User: The target is a Streptomyces phosphatase.

Target sequence: MEHRTGDLFTADDVDALAHGCNCAGAMGRGIAVEFRRRWPDMYREYRARCLDGRLTEGGLFPWRAPDGLMVYNLGTQAHWRTPATLAAVTSAVGTMLEHAHQHGVRRIALPKIAAGHGGLAWPDVESAIDGITRPDGVRLIVYTLGES

Starting nanobody, numbered sequentially along the chain: EVQLVESGGGLVQPGGSLRLSCAASGRGFSAFILAWYRQAPGKGRELVAGINPNGRAFYADSVKGRFTISRDNAKNTLYLQMNSLRPEDTAVYYCVAEEFRDDDDDDDDDGVIDYWGQGTLVTVSS

The predicted pose of the binder on its target:
Amino acid sequence: MEHRTGDLFTADDVDALAHGCNCAGAMGRGIAVEFRRRWPDMYREYRARCLDGRLTEGGLFPWRAPDGLMVYNLGTQAHWRTPATLAAVTSAVGTMLEHAHQHGVRRIALPKIAAGHGGLAWPDVESAIDGITRPDGVRLIVYTLGES
Amino acid sequence: EVQLVESGGGLVQPGGSLRLSCAASGRGFSAFILAWYRQAPGKGRELVAGINPNGRAFYADSVKGRFTISRDNAKNTLYLQMNSLRPEDTAVYYCVAEEFRDDDDDDDDDGVIDYWGQGTLVTVSS
């Protein structure tokens, strides 16, 4: 994986953003708050999919913004009060990579998903993601906020 | 407004079982995420188990395989079957209903509203 320091939302050389989310319908903590704020229509659809079972642990909800940017909502946790699992991360990211390949998405920016509020150690998450067979032409770029 | 009343708590020996119930009044349960939280003395509240409107249950790791959550929407009742109880399960158990606001054009809020019961005490003591 490529690593960058900076604000994920300022990336101008990517086709997509991705983030981890729970499957119960709330974007109330961490970076998820900014995703909800920026794309309320995405948030409403995400909530509907959580509540009716179309988004579950290990699942994926892809959403395209009006300007063409793809947003990948990765189902990494059952509820905002439960931890992420490596199985859910691996399944959701694998599905995202295949979707990205099929839809010509080449560069995907993401934070250190499932770490922090998700409760997993980032080295374990990174190792699990690196173990996924990546389709040709799809690249993951991990953003970490630096001091500025 | 929904009001929640828990019952079924009590004193039980390690290895024993209890079944908690939570009755709702005021509104039907069907649209809520329903959950049991617990609070041990001197600790914060923690999620024990939850069940989505679609029926999908989820559990804290500490109770998986021992506790089963279920809901009966027709009776407006939530249950928690607790088996193989341990002293560390000693806590006040709360029934919680979580819903999203009808109007979701509030940009600054995830829209979650919580309703909490008064709690029922479970003591597991040898």

All structures and binding effects here are computed rather than measured, so they may be mistaken.

What does Phe100Trp/Asp109Gln do in the binder's CDR3?

Expert: Predicted affinity falls sharply. Phe100 lies against the target's Gly25, Ala26, Arg47 and Leu51. Tryptophan gains hydrogen bonds to target Tyr43 and Arg47 but leaves Gly25 and Leu51, perhaps because the larger ring cannot sit in the same place. Gln109 also loses a faint contact with target Arg36, so neither substitution can be blamed alone.

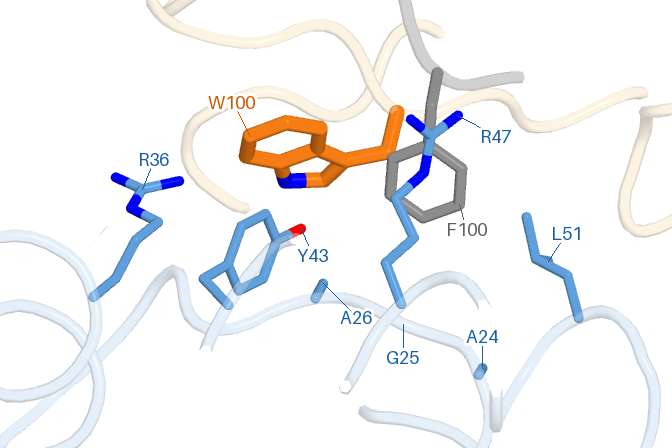
Phe100Trp near target Tyr43, Arg47 and Leu51, with the old side chain gray, the new one orange and target residues blue. These views use one predicted model apiece and draw its polar contacts as dashes; only those that persist from model to model count as bonds in the text.

User: What about Asn54Val/Asp110Leu?

Expert: Predicted binding is essentially unchanged, so the starting design remains the current lead. In CDR2, Val54 still touches target Asp52 but lacks asparagine's hydrogen bonds to the backbone of Cys50 and Leu51. In CDR3, Leu110 keeps target Ala26 while losing Gly28 and a backbone hydrogen bond to Tyr43. The contacts do not explain why these losses cost so little.

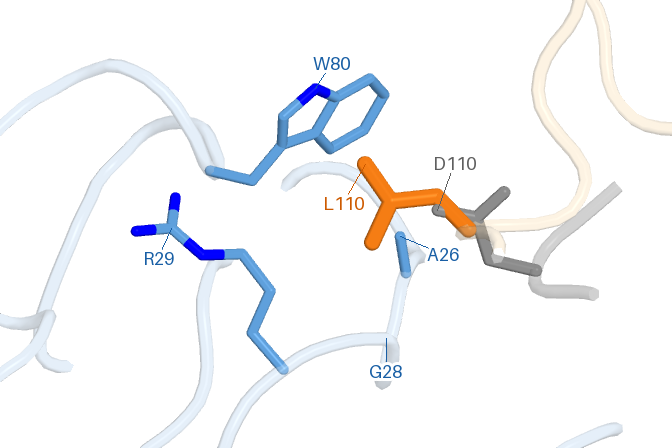
Asp110Leu near target Ala26 and Gly28, with the old binder laid onto the new pose.

User: And Asn54Tyr/Arg56Asn in CDR2?

Expert: This mutant is expected to be a stronger binder and becomes the current lead. Tyr54 trades asparagine's hydrogen bonds for contact along target Leu51, Asp52 and Gly53, a helix end that may suit a broad ring. Position 56 loses target Thr56, and binder Pro53 loses target Leu51, while the backbone of binder Asp107 gains a hydrogen bond to target Arg36. The gain belongs to the pair for now.

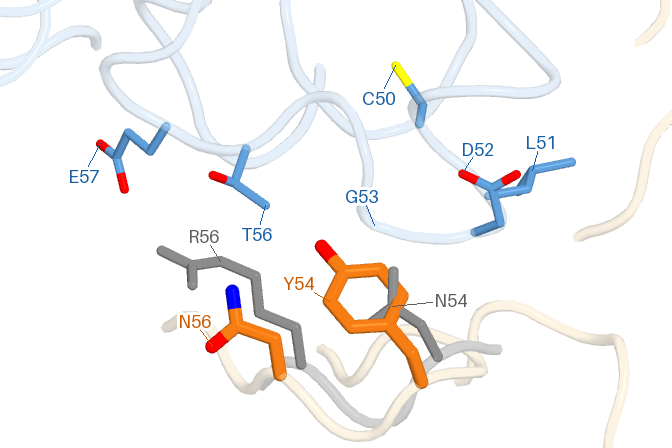
Asn54Tyr/Arg56Asn beside target Leu51, Asp52, Gly53 and Thr56.

User: How does Asp114Glu in CDR3 fare?

Expert: Predicted affinity rises, and the substitution is kept. Asp114 has no stable partner, whereas glutamate forms a salt bridge with target Arg81, probably because its extra methylene brings the charge within reach. The binder's framework Tyr37 gains a hydrogen bond to the same arginine.

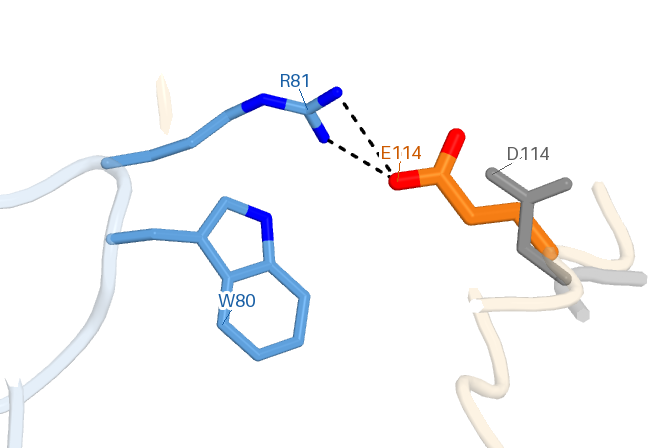
Asp114Glu beside target Trp80 and Arg81.

User: What if Asn56Arg restores the original arginine?

Expert: The mutant is about level by the score, so Asn56 stays. Arginine reaches target Thr56 and forms a salt bridge with Glu57, where asparagine makes no lasting contact, yet this brings no clear benefit. That suggests Tyr54 drives the earlier CDR2 gain.

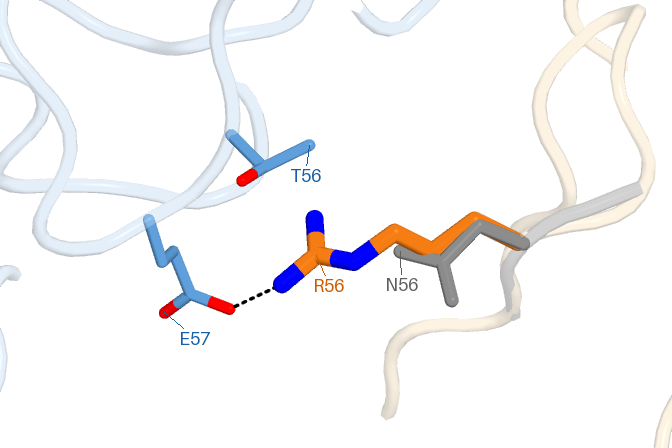
Asn56Arg beside target Thr56 and Glu57.

User: What happens with Asp110Gly/Val112Ile in CDR3?

Expert: Predicted binding is reduced. In the current lead, Asp110 rests against target Ala26 and Gly28, and its backbone hydrogen-bonds to Tyr43 and Arg47. Glycine keeps none of this, and binder Asp109 loses its backbone bond to target Arg36. Ile112 retains target Trp80 and adds Ala26. Glycine may loosen the loop, though the two substitutions are not separated.

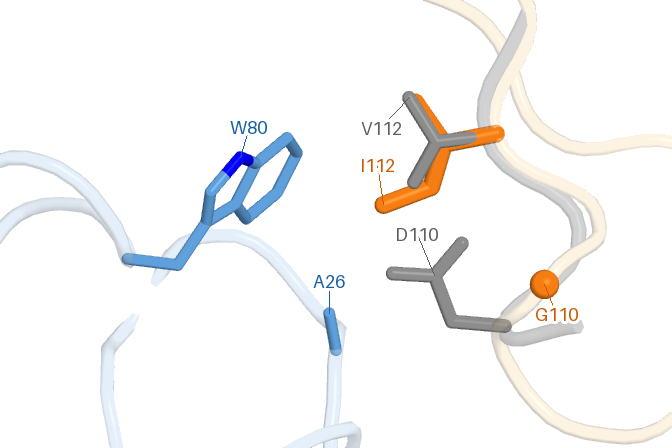
Asp110Gly/Val112Ile near target Ala26 and Trp80, with the old binder laid onto the new pose.

User: And Asn56Arg/Phe100Val?

Expert: Predicted affinity holds about steady, and neither substitution is adopted. Arg56 again meets target Thr56 and Glu57. Val100 keeps target Gly25, Ala26, Arg47 and Trp80 but loses Leu51. New backbone hydrogen bonds, from binder Val100 to target Arg47 and binder Arg101 to target Tyr43, may offset that loss and others at binder Asp110.

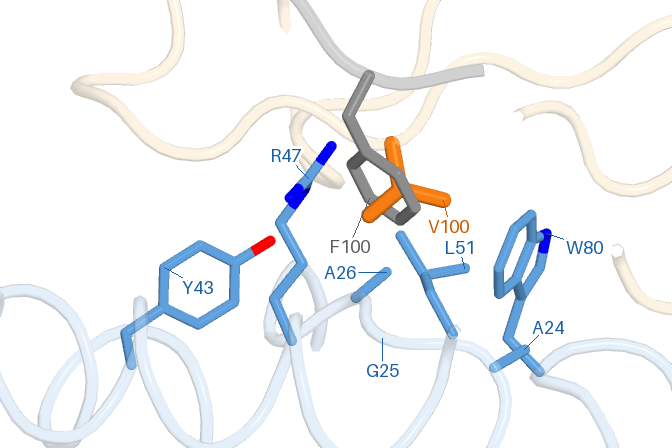
Phe100Val among target Gly25, Ala26, Arg47, Leu51 and Trp80.

User: What does Ile33Val do in CDR1?

Expert: This mutant is expected to be a much weaker binder. Ile33 nestles against target Ala24, Leu51 and Trp80, while valine only grazes Ala24, Leu51 and His79. Removing a single carbon apparently leaves this hydrophobic patch underfilled.

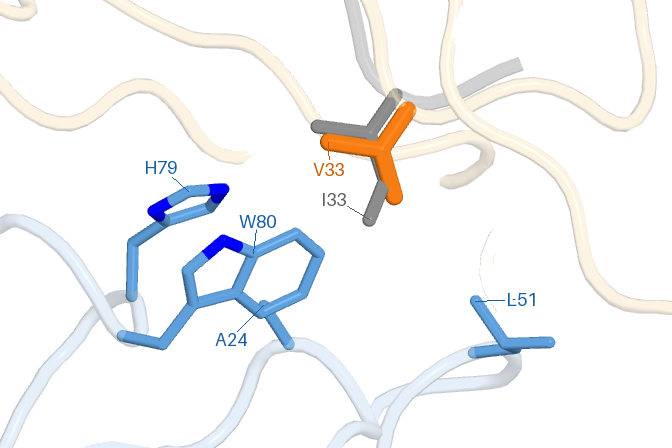
Ile33Val among target Ala24, Leu51, His79 and Trp80.

User: How about Glu98Arg/Glu114His in CDR3?

Expert: It is far inferior by the score. In the current lead, Glu98 hydrogen-bonds to target His79 and leans on Trp80, while Glu114 pairs with target Arg81. The mutant cannot be placed reliably, so its contacts are unknown. Removing two acids and adding a positive charge near that arginine is plausibly unfavorable.

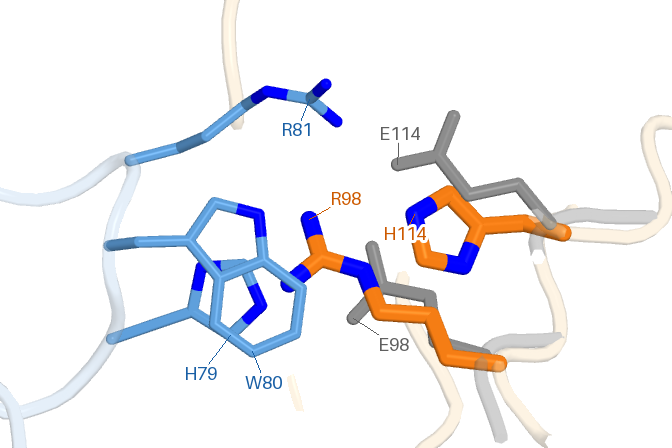
Glu98Arg/Glu114His laid onto the earlier design's pose, near target His79, Trp80 and Arg81.

User: What comes of Phe100Tyr/Asp108Arg?

Expert: Predicted affinity falls steeply. Tyr100 keeps phenylalanine's contacts and adds a hydrogen bond to the backbone of target Ala24, while Arg108 loses a marginal contact with target Arg36. Binder Ile33, Tyr54 and Asp109 lose target Trp80, Gly53 and Arg36, respectively. The hydroxyl might shift the fit, or the new charge might repel the target's arginines; this pair cannot tell which.

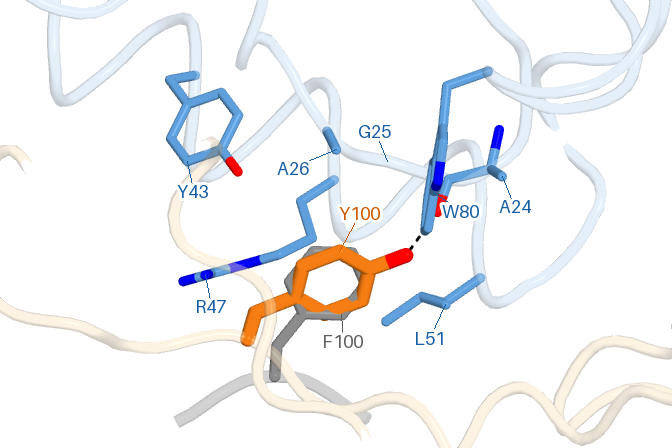
Phe100Tyr near target Ala24, Arg47, Leu51 and Trp80.

User: And Glu98Lys/Asp110Gly?

Expert: Predicted binding is greatly reduced, with no dependable model of the complex. The substitutions remove both the acid that bonds to target His79 and the one lying against target Ala26 and Gly28. Both mutants with a positive residue at binder position 98 fare badly, although neither isolates it.

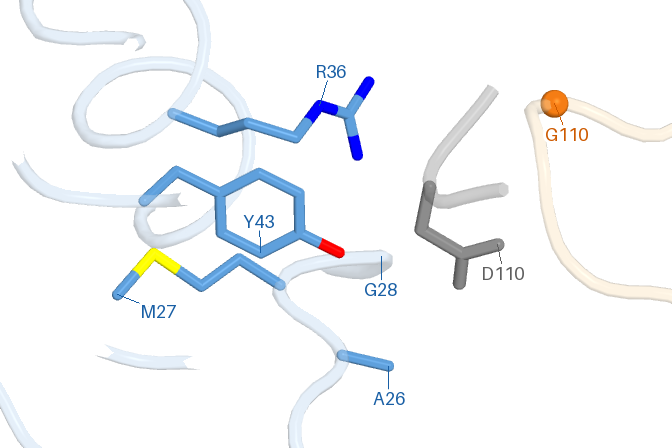
Asp110Gly laid onto the earlier design's pose, near target Ala26, Gly28 and Tyr43.

User: What about Tyr54Leu/Phe100Pro?

Expert: A weaker binder is expected. Leu54 keeps only target Asp52, giving up Leu51 and Gly53. Pro100 retains target Gly25, Ala26 and Trp80 and bonds to Arg47 through its backbone, but it too leaves Leu51. Taking both rings away from that leucine may account for the decline.

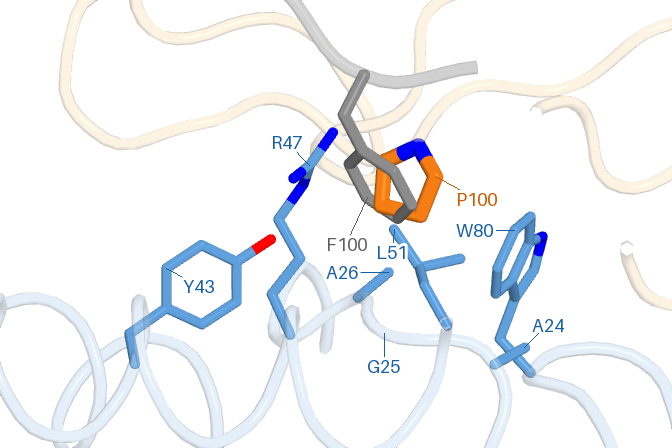
Phe100Pro among target Gly25, Ala26, Arg47, Leu51 and Trp80.

User: How does Phe100Leu do alone?

Expert: It is inferior by the score. Leucine touches the same target residues as phenylalanine, but the surrounding contacts change. Binder Arg101 and Asp102 gain bonds to target Arg47, while binder Asp110 loses target Ala26 and Tyr43. The valine mutant has similar losses without a penalty, so neither these contacts nor the missing ring fully explains the result.

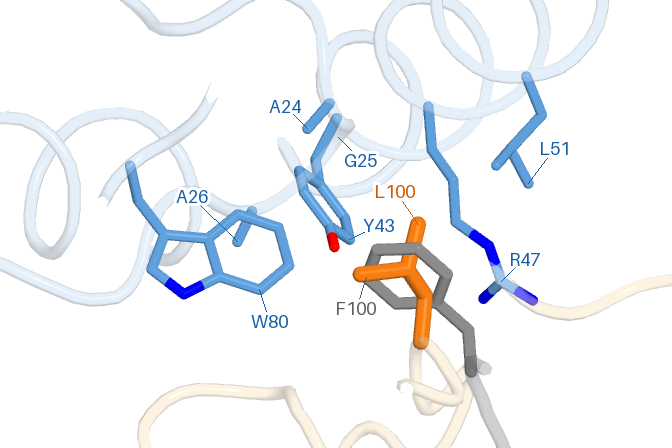
Phe100Leu near target Ala26, Tyr43, Arg47 and Leu51.

User: What is the effect of Asp110Glu?

Expert: Predicted affinity falls. Glutamate merely brushes target Arg36, losing aspartate's contacts with Ala26, Gly28, Tyr43 and Arg47. The charge is the same, and leucine is tolerated here in an earlier pair, so shape may matter more than charge.

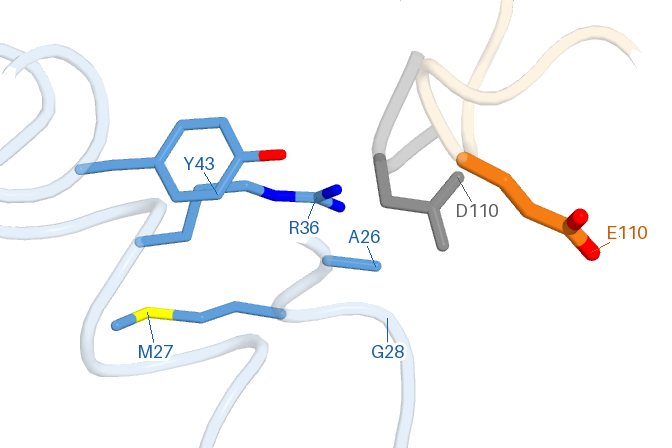
Asp110Glu near target Ala26, Gly28, Arg36 and Tyr43.

User: And Ile33Tyr?

Expert: Predicted binding is severely reduced, and no trustworthy arrangement of the complex emerges. Tyrosine is probably too bulky for the space isoleucine fills among target Ala24, Leu51 and Trp80. Together with the valine result, this suggests a narrow size preference.

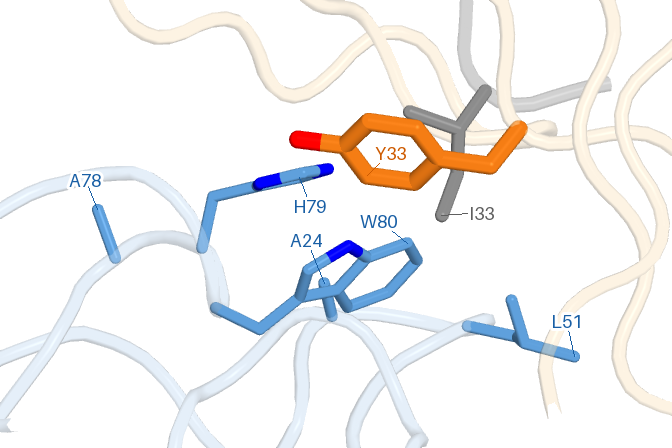
Ile33Tyr near target Ala24, Leu51, His79 and Trp80.

User: What does Asn52Leu/Asn56Arg do in CDR2?

Expert: Predicted binding is improved, making this mutant the current lead. Neither asparagine has a stable target partner, whereas Leu52 meets target Ala24 and Arg56 meets target Thr56, although framework Leu47 loses target His79. Since Asn56Arg alone changes little, Leu52 is the likelier contributor, perhaps by extending the hydrophobic contact around binder Ile33.

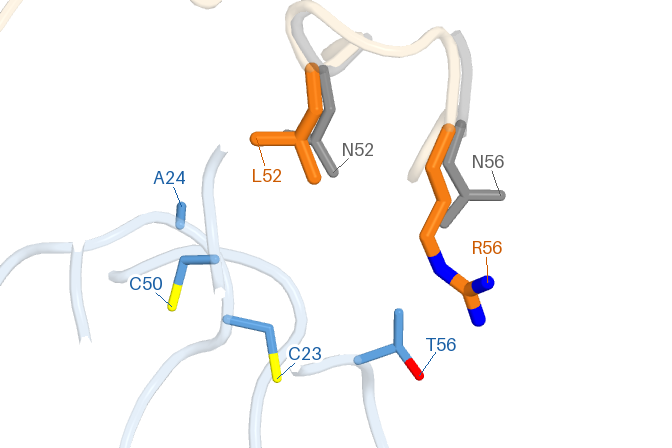
Asn52Leu/Asn56Arg beside target Cys23, Ala24, Cys50 and Thr56.

User: Which design is best overall, and what does this target want?

Expert: The best carries Asn52Leu/Asn54Tyr/Asp114Glu, with position 56 back at its original arginine. It is expected to be a much stronger binder than the starting nanobody.

Final sequence: EVQLVESGGGLVQPGGSLRLSCAASGRGFSAFILAWYRQAPGKGRELVAGILPYGRAFYADSVKGRFTISRDNAKNTLYLQMNSLRPEDTAVYYCVAEEFRDDDDDDDDDGVIEYWGQGTLVTVSS

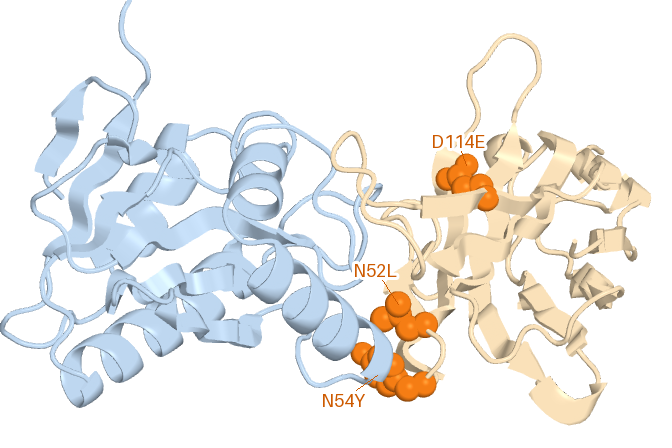
The whole final complex, with the target pale blue, the binder pale orange and side chains that differ from the start as orange spheres.

The predictions favor closely fitted hydrophobic side chains around the target's Ala24, Leu51 and Trp80: isoleucine at binder position 33, leucine at 52, tyrosine at 54 and phenylalanine at 100, where valine is also tolerated in one pair. They favor acids beside this patch, with binder Glu98 facing target His79 and binder Glu114 long enough to reach target Arg81. Binder Asp110 suits the target loop at Ala26 and Gly28, while position 56 accepts arginine or asparagine.

In the binder, the predictions argue against shrinking or enlarging Ile33, leucine at 100 and glutamate at 110. Less certainly, because the evidence comes from paired substitutions, they also disfavor a positive charge at 98, proline or larger rings at 100, and glycine at 110.